# Sequence changes in a nanobody against a type III secretion protein from *Erwinia*

Target, a type III secretion system protein from *Erwinia*, possibly one domain of it: MIRVDSQRAFLAAWLRGEACSWCDPVGHELRFYTQSGPTLQLLPAPFSSFRLREALMRRFLAPGRYEGCYLSATPEGAPLLMLQLTGSEVPQDAIGTLYSLADMA

Starting nanobody, 113 residues: QVQLQESGGGLVQAGGSLRLSCAASGNSSLLSYVGWYRQAPGKEREFVAAIGGGDITEYADSVKGRFTISRDNAKNTVYLQMNSLKPEDTAVYYCASRFGEYWGQGTQVTVSS

The predicted pose of the binder on its target:
Amino acid sequence: MIRVDSQRAFLAAWLRGEACSWCDPVGHELRFYTQSGPTLQLLPAPFSSFRLREALMRRFLAPGRYEGCYLSATPEGAPLLMLQLTGSEVPQDAIGTLYSLADMA
Amino acid sequence: QVQLQESGGGLVQAGGSLRLSCAASGNSSLLSYVGWYRQAPGKEREFVAAIGGGDITEYADSVKGRFTISRDNAKNTVYLQMNSLKPEDTAVYYCASRFGEYWGQGTQVTVSS
């Protein structure tokens, strides 16, 4: 997985189908990979304002908006937000969906 | 079944043009993301161009300014317009959907000097 230093480079690698990661200026990490199906992943920054129960409620109250989204955790218990990609997404909108689910736009 | 079909390959003089087509049958959603790849004899397959949702595009540096990818949703077809062709563009060109899960059989492009 290559680490890139801009959102533009992240989107370019995504469109090339290359596994990649990018840390935004706040410290939130986006990852794209295809190994078990194309997936976008958001790892909120350490000590961020992320609230798991609120994210779960947002998903429950807007199931169409967050279709394909699910929450997971690292082995250390840090939250991971995941979106299963179909290929029809506008990449910036898919990123916005995960940020919205995490309330970090 | 799921099928991708490339067409439009052939023999062309350097500086010439070709338009490749990638058509899907059996599943219209296959063209939501389409990548074009190419493989020359004795070389690894390399990325050429892709079109994704919202018609967002990406090109390999070696083809920028010469190749244009586009989509016609009414015909369920993606096109790769190849201009200013060079002998190093000679390869079998493949279209792929879902980030490489579905591939066409390939179409030969040969550019003579």

Type III secretion systems deliver bacterial proteins into host cells. Every structure and every effect described here is computed by a structure prediction model; none is confirmed by experiment. Residues are numbered sequentially along each chain, not by an antibody scheme.

The site on the target combines helical residues (Leu11, Ala12, Trp14, Leu15, Arg16, Pro91, Gln92), Phe32 in a strand, and loop residues (Gly17, Thr34, Pro38 and Leu85 to Val90). In the starting nanobody, CDR3 residue Phe99 lies against target Trp14, Phe32, Thr34 and Pro38. From CDR2, Ile56 covers target Leu15 and Pro91, while Glu58 forms a salt bridge with target Arg16. CDR1 contributes Ser32, against target Ser88, and Tyr33, beside target Leu15 and Gly87. Framework residues Tyr37 and Phe47 both meet target Arg16. This nanobody is the first parent sequence; a mutant replaces it only when predicted to bind better.

1. Relative to the parent sequence, p.Tyr33Arg makes the nanobody a predicted equivalent binder of the target. In CDR1, Tyr33 hydrogen-bonds to the backbone of target Leu15 and rests on Leu15 and Gly87. Arg33 keeps the hydrogen bond and the Gly87 contact but gives up packing against Leu15. The contacts change little, which fits the outcome. The parent sequence stays.

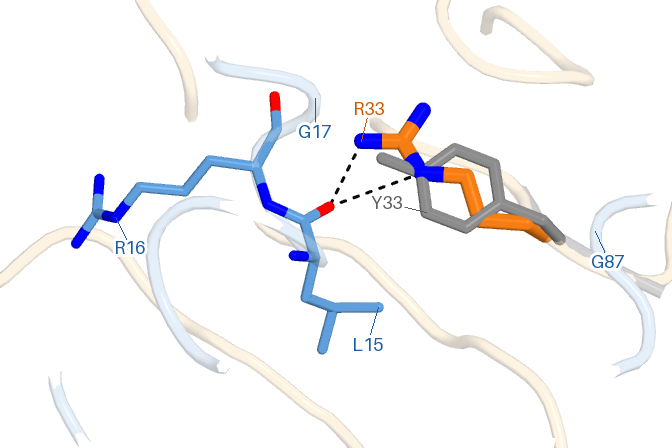
Close-up of p.Tyr33Arg, with the old side chain in gray, the new one in orange, and target Leu15, Arg16, Gly17 and Gly87 in blue. Only one of the repeated predictions is pictured each time, with dashes for its possible hydrogen bonds; the description keeps to bonds found in a majority of the models.

2. Introduced into the parent sequence, p.Thr57Tyr produces a large predicted loss in binding to the target. Thr57, in CDR2, makes only marginal contact with target Leu15. With tyrosine there, the model offers no reliable placement of the mutant, so no new contacts can be read. The much larger aromatic side chain may simply not fit. The parent sequence is retained.

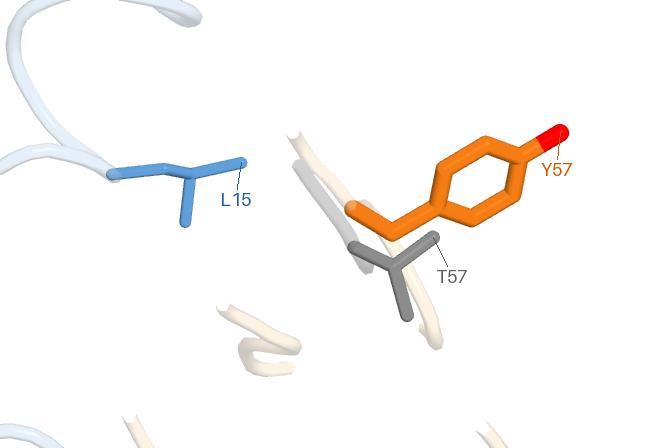
Close-up of p.Thr57Tyr beside target Leu15.

3. Following p.Ala50Val and p.Ile56Asp together, the target is expected to be bound far worse than by the parent sequence. Both positions are in CDR2: Ala50 touches target Leu15 lightly, and Ile56 covers Leu15 and Pro91. The double mutant has no dependable predicted pose. A negative charge beside nonpolar Leu15 and Pro91 is a likely cost, but the pair does not show how much each mutation contributes. The parent sequence is unchanged.

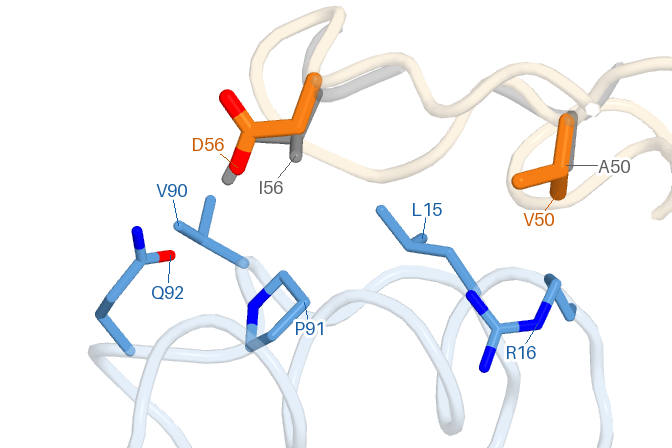
Close-up of p.Ala50Val and p.Ile56Asp, the mutant laid onto the earlier pose, with target Leu15, Arg16, Val90, Pro91 and Gln92.

4. Affinity annotation (p.Phe99Trp): predicted improvement over the parent sequence. Phe99, in CDR3, sits among target Trp14, Phe32, Thr34 and Pro38. Trp99 keeps all four contacts, reaches Gly17, Leu85 and Gly87 as well, and hydrogen-bonds to the backbone of Trp14. The larger aromatic surface plausibly accounts for the gain. The backbone of Tyr59 also now hydrogen-bonds to target Arg16. This mutant becomes the parent sequence.

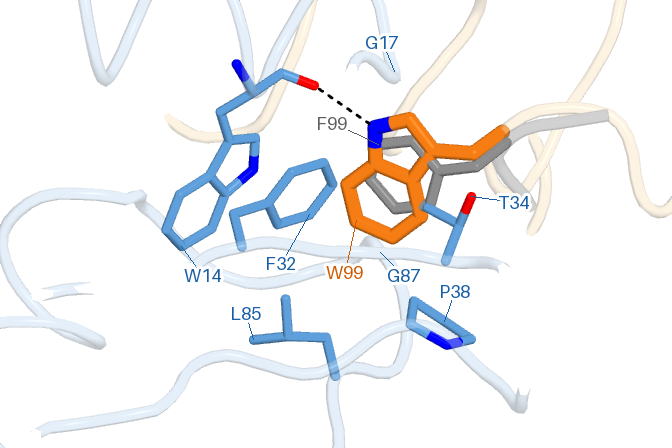
Close-up of p.Phe99Trp with target Trp14, Gly17, Phe32, Thr34, Pro38, Leu85 and Gly87.

5. Binding by the p.Gly52His mutant is predicted to resemble that of the parent sequence. Gly52, in CDR2, only grazes target Leu15. His52 adds hydrogen bonds to Trp14 and to the backbone of Gly87 and Glu89, and lies against Trp14, Leu15, Gly87, Glu89 and Pro91. Elsewhere, Tyr33 loses Gly87, Ala50 loses Leu15 and Glu58 loses its packing on Arg16. These losses may offset the gains. The mutation is not carried forward.

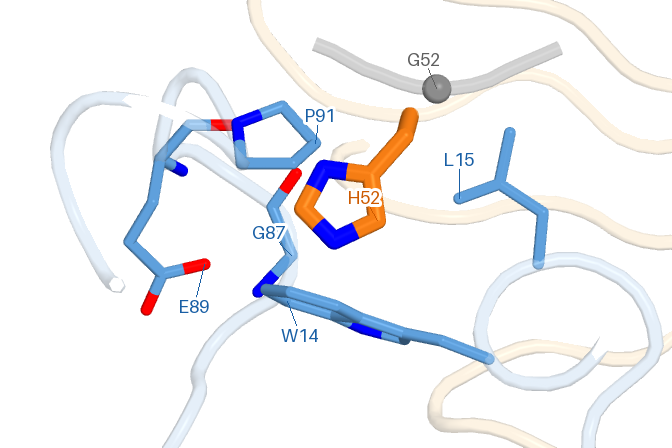
Close-up of p.Gly52His with target Trp14, Leu15, Gly87, Glu89 and Pro91.

6. Relative to the parent sequence, p.Gly52Glu makes the nanobody a much poorer predicted binder of the target. The same CDR2 glycine, with its slight contact to target Leu15, now gains a negatively charged side chain, and the model cannot settle on a pose. Histidine at this position comes close to target Glu89, so repulsion between two acidic groups is a possible reason. The parent sequence stays.

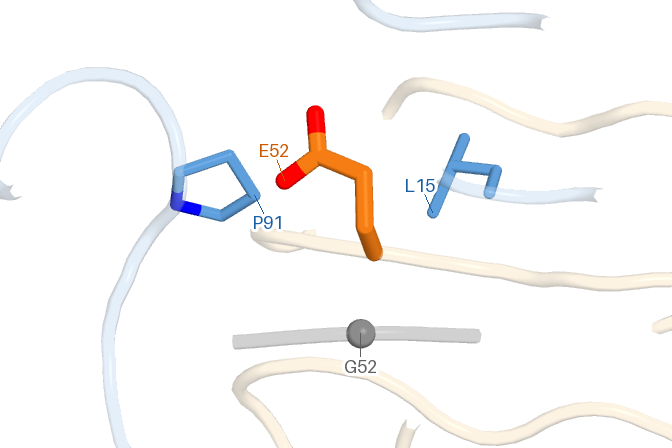
Close-up of p.Gly52Glu with target Leu15 and Pro91.

7. Introduced into the parent sequence, p.Gly54Met produces a large predicted loss in binding to the target. Gly54 lies in CDR2 and just reaches target Val90. Methionine is nonpolar, as Val90 is, yet the mutant's position on the target becomes uncertain. The likeliest cost is bulk, since glycine has no side chain to accommodate. The parent sequence is kept.

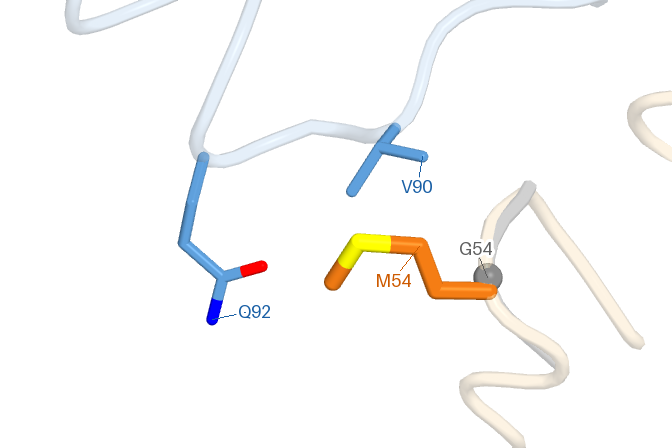
Close-up of p.Gly54Met, the mutant laid onto the earlier pose, with target Val90 and Gln92.

8. Following p.Gly53Pro, the target is expected to be bound far worse than by the parent sequence. Gly53, also in CDR2, has faint contacts with target Glu89, Val90 and Pro91. Pro53 does find a place, against Ser88, Glu89 and Val90, so the contacts alone do not explain the decline. Proline is far more rigid than glycine, and the loop may not tolerate that. The parent sequence remains.

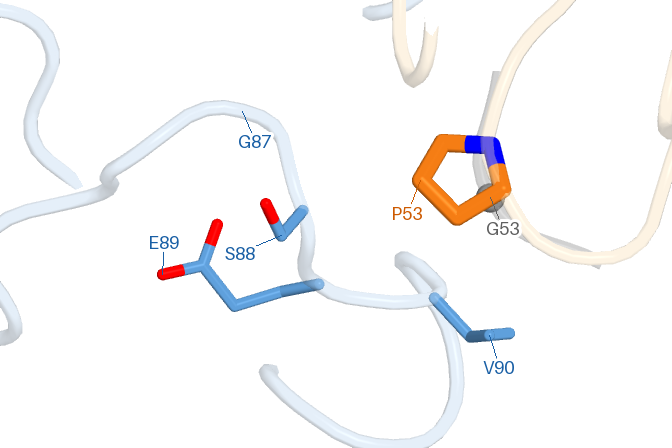
Close-up of p.Gly53Pro with target Gly87, Ser88, Glu89 and Val90.

9. Affinity annotation (p.Tyr59Phe): no predicted departure from the parent sequence. Tyr59, at the end of CDR2, meets target Arg16 through a hydrogen bond from its own backbone. Phe59 keeps that bond. The mutation removes only the side-chain hydroxyl, which has no listed contact with the target, so an unchanged result is reasonable. The parent sequence is not replaced.

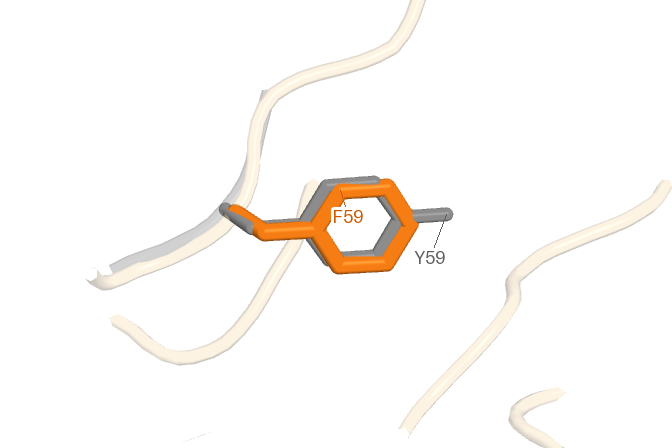
Close-up of p.Tyr59Phe, where no target residue is close enough to be drawn.

10. Binding by the p.Ile56Asp mutant is predicted to trail that of the parent sequence. Ile56 rests on target Leu15 and Pro91; Asp56 retains only slight contact with either. A short, charged side chain is a poor match for this nonpolar pair. Here the mutation is tested without a change at Ala50, and it is unfavorable by itself. The parent sequence stands.

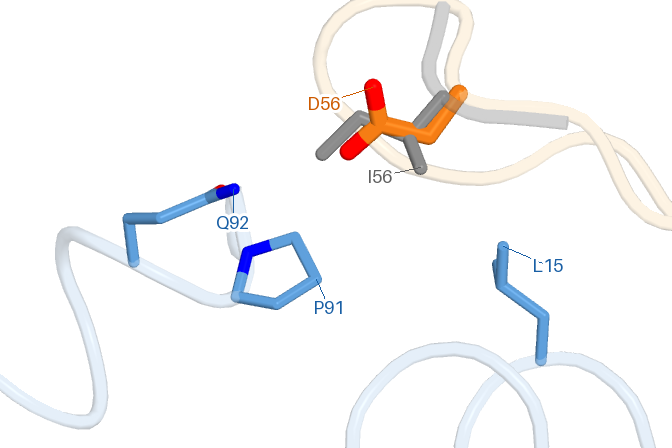
Close-up of p.Ile56Asp with target Leu15, Pro91 and Gln92.

11. Relative to the parent sequence, p.Gly53Trp makes the nanobody a much poorer predicted binder of the target. Gly53 lies close to target Glu89, Val90 and Pro91 while barely contacting them. Tryptophan, the largest side chain, leaves the model without a trustworthy pose. Crowding against this loop is the probable reason. The mutation is dropped.

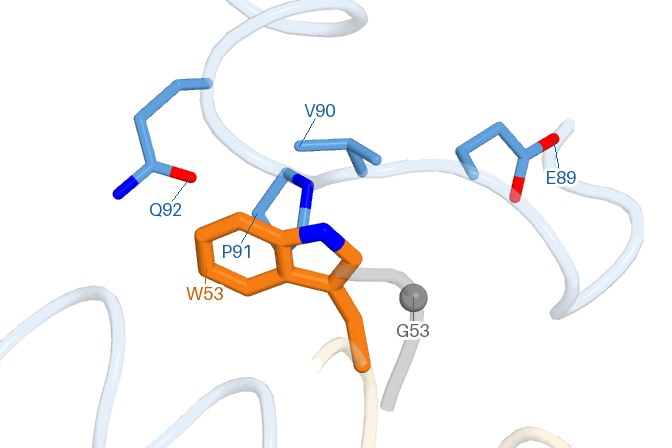
Close-up of p.Gly53Trp with target Glu89, Val90, Pro91 and Gln92.

12. Introduced into the parent sequence, p.Tyr33Arg produces a predicted loss in binding to the target. As before, Arg33 keeps the hydrogen bond to the backbone of target Leu15 and the contact with Gly87, but not the packing on Leu15. Ala50 now loses Leu15 too. A charged side chain may suit this partly nonpolar spot poorly, though the same mutation is neutral when residue 99 is phenylalanine. The parent sequence stays.

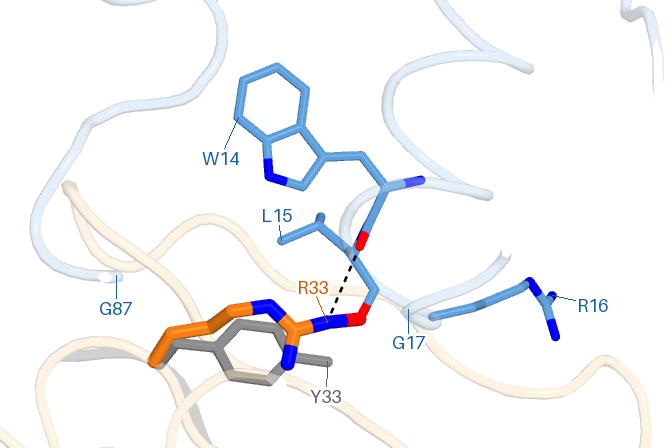
Close-up of p.Tyr33Arg, in the Trp99 background, with target Trp14, Leu15, Arg16, Gly17 and Gly87.

13. Following p.Gly53Asp, the target is expected to be bound far worse than by the parent sequence. Aspartate is much smaller than tryptophan, yet the faint contacts of Gly53 with target Glu89, Val90 and Pro91 again give way to an unresolved pose. A negative charge near Glu89 is a plausible problem, added to that of having any side chain here. The parent sequence is retained.

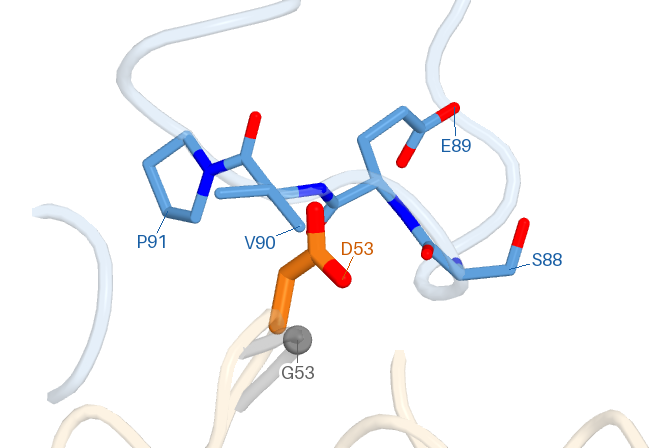
Close-up of p.Gly53Asp, the mutant laid onto the earlier pose, with target Ser88, Glu89, Val90 and Pro91.

14. Affinity annotation (p.Thr57Ile with p.Arg98Tyr): large predicted decline from the parent sequence. Ile57 has the same marginal contact with target Leu15 as Thr57. In CDR3, Arg98 hydrogen-bonds to the backbone of target Thr86; Tyr98 lies against Pro38 and Thr86 without that bond. Its loss may contribute, but the two mutations cannot be separated. The parent sequence is unchanged.

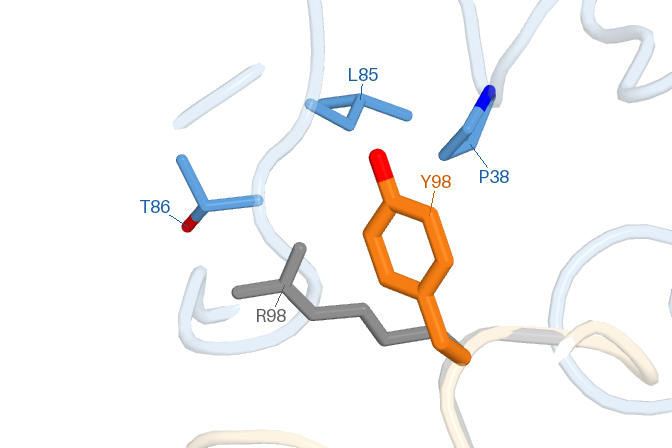
Close-up of p.Arg98Tyr with target Pro38, Leu85 and Thr86.

15. Binding by the p.Ser32Lys and p.Ile56Leu double mutant is predicted to surpass that of the parent sequence. Lys32, in CDR1, still rests on target Ser88, and Leu56, in CDR2, still covers Leu15 and Pro91. Tyr37 even loses its hydrogen bond to the backbone of Arg16. The contacts therefore do not explain the gain, nor show which mutation supplies it. Both are carried forward in the new parent sequence.

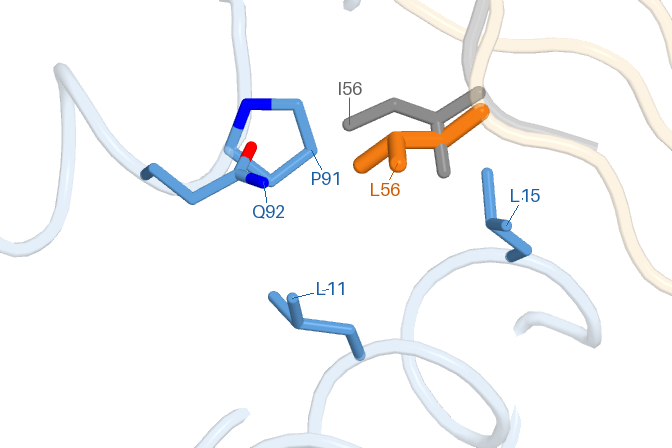
Close-up of p.Ile56Leu with target Leu11, Leu15, Pro91 and Gln92.

16. Relative to the parent sequence, p.Arg98Pro makes the nanobody a poorer predicted binder of the target. Arg98 hydrogen-bonds to the backbone of target Thr86 and lies against that residue. Pro98 touches Gly87 instead. Proline's side chain cannot form the hydrogen bond, and this loss is a likely part of the cost. The parent sequence is kept.

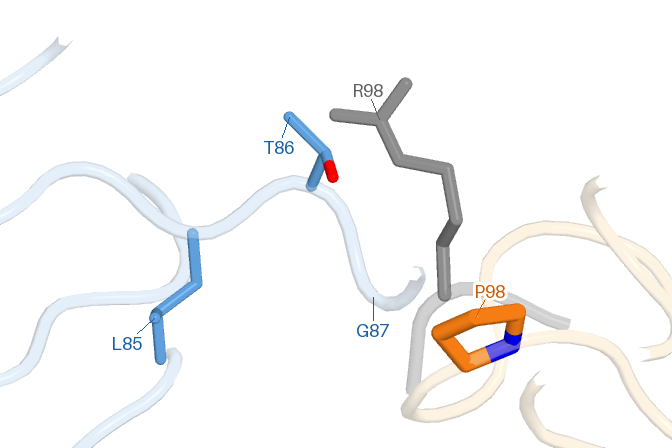
Close-up of p.Arg98Pro with target Leu85, Thr86 and Gly87.

17. Introduced into the parent sequence, p.Glu58Asp produces a predicted loss in binding to the target. Glu58 holds target Arg16 in a salt bridge and packs against Ala12, Leu15 and Arg16. Asp58 preserves the charge and the salt bridge but no longer packs on Arg16. Tyr37 regains its hydrogen bond to the Arg16 backbone, and Leu56 reaches Leu11, without rescuing the mutant. The shorter side chain probably fills the site less well. The parent sequence remains.

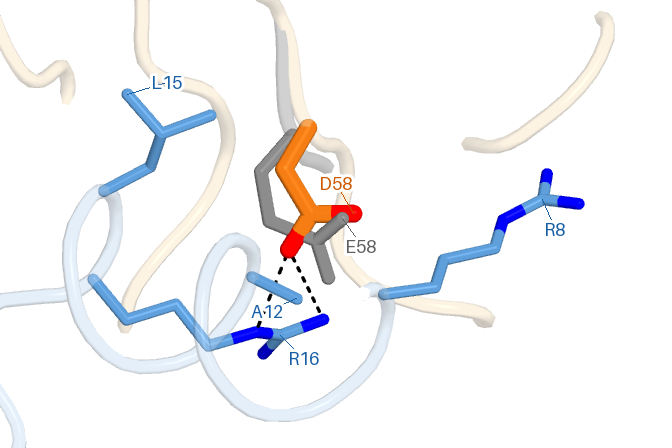
Close-up of p.Glu58Asp with target Arg8, Ala12, Leu15 and Arg16.

18. Following p.Ala50Leu, the target is expected to be bound far worse than by the parent sequence. Ala50 sits directly against target Leu15. Leucine is equally nonpolar but larger, and no convincing pose results. Since polarity is unchanged, lack of room is the more likely explanation. The mutation is not adopted.

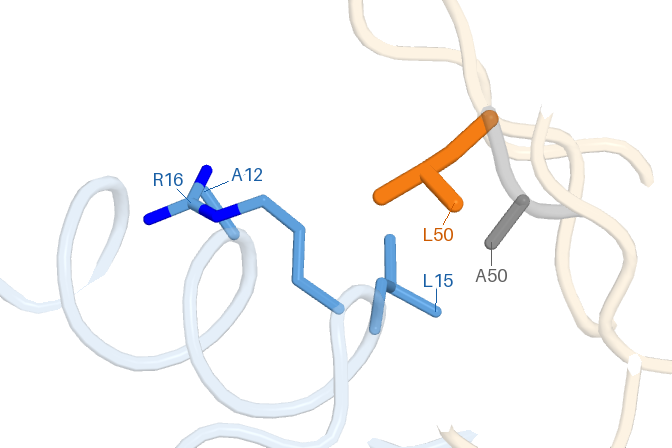
Close-up of p.Ala50Leu with target Ala12, Leu15 and Arg16.

19. Affinity annotation (p.Tyr33Leu): predicted improvement over the parent sequence. Leu33 gives up the hydrogen bond to the backbone of target Leu15 and the packing on Leu15, keeping only Gly87. The contact list does not account for the gain. It does suggest that the hydrogen bond is dispensable, and that a nonpolar side chain suits this spot better than arginine. The mutant becomes the parent sequence.

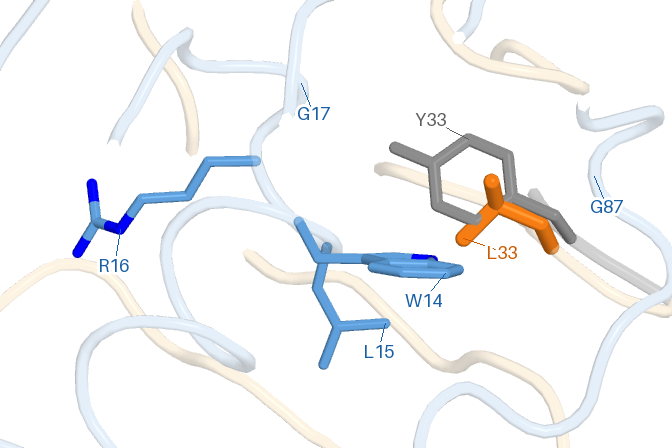
Close-up of p.Tyr33Leu with target Trp14, Leu15, Arg16, Gly17 and Gly87.

The best design overall is this last mutant, which carries p.Ser32Lys, p.Tyr33Leu, p.Ile56Leu and p.Phe99Trp and is predicted to bind far better than the starting nanobody.

Final nanobody: QVQLQESGGGLVQAGGSLRLSCAASGNSSLLKLVGWYRQAPGKEREFVAAIGGGDLTEYADSVKGRFTISRDNAKNTVYLQMNSLKPEDTAVYYCASRWGEYWGQGTQVTVSS

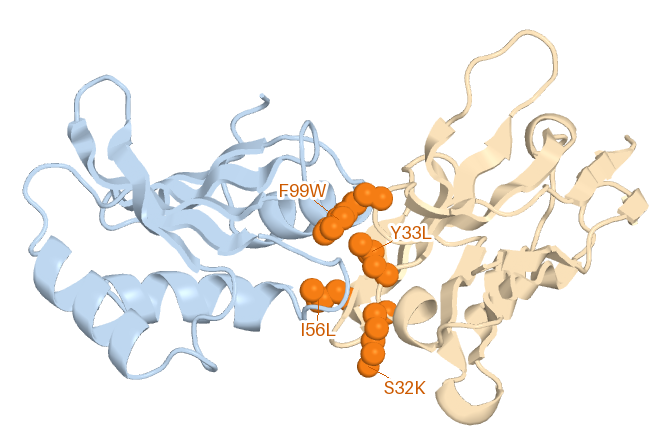
The whole final complex, with the target in pale blue, the nanobody in pale orange, and the side chains that differ from the start as orange spheres.

The predictions favor a binder that matches this target with one large aromatic anchor, a nonpolar CDR2 contact and a well-placed acid. Position 99 carries the anchor: tryptophan reaches from target Trp14 and Phe32 to Leu85 and Gly87. Position 56 needs a nonpolar side chain near Leu15 and Pro91; aspartate is unfavorable there, while leucine is acceptable, though its own benefit is untested apart from Ser32Lys. Position 58 favors glutamate, whose length and charge both suit Arg16.

At position 33 leucine is preferred, and arginine ranges from neutral to harmful. Arg98 is best kept, since proline is worse and tyrosine fails in a combination.

The rest of CDR2 calls for restraint. Position 50 favors alanine. Position 53 favors glycine over proline, tryptophan and aspartate alike, and methionine at position 54 is strongly disfavored. Position 52 tolerates histidine but not glutamate. Tyrosine at position 57 is also strongly disfavored; isoleucine there is unresolved. Added bulk or negative charge where CDR2 meets the target is the main thing to avoid, and more contacts do not by themselves promise better predicted binding.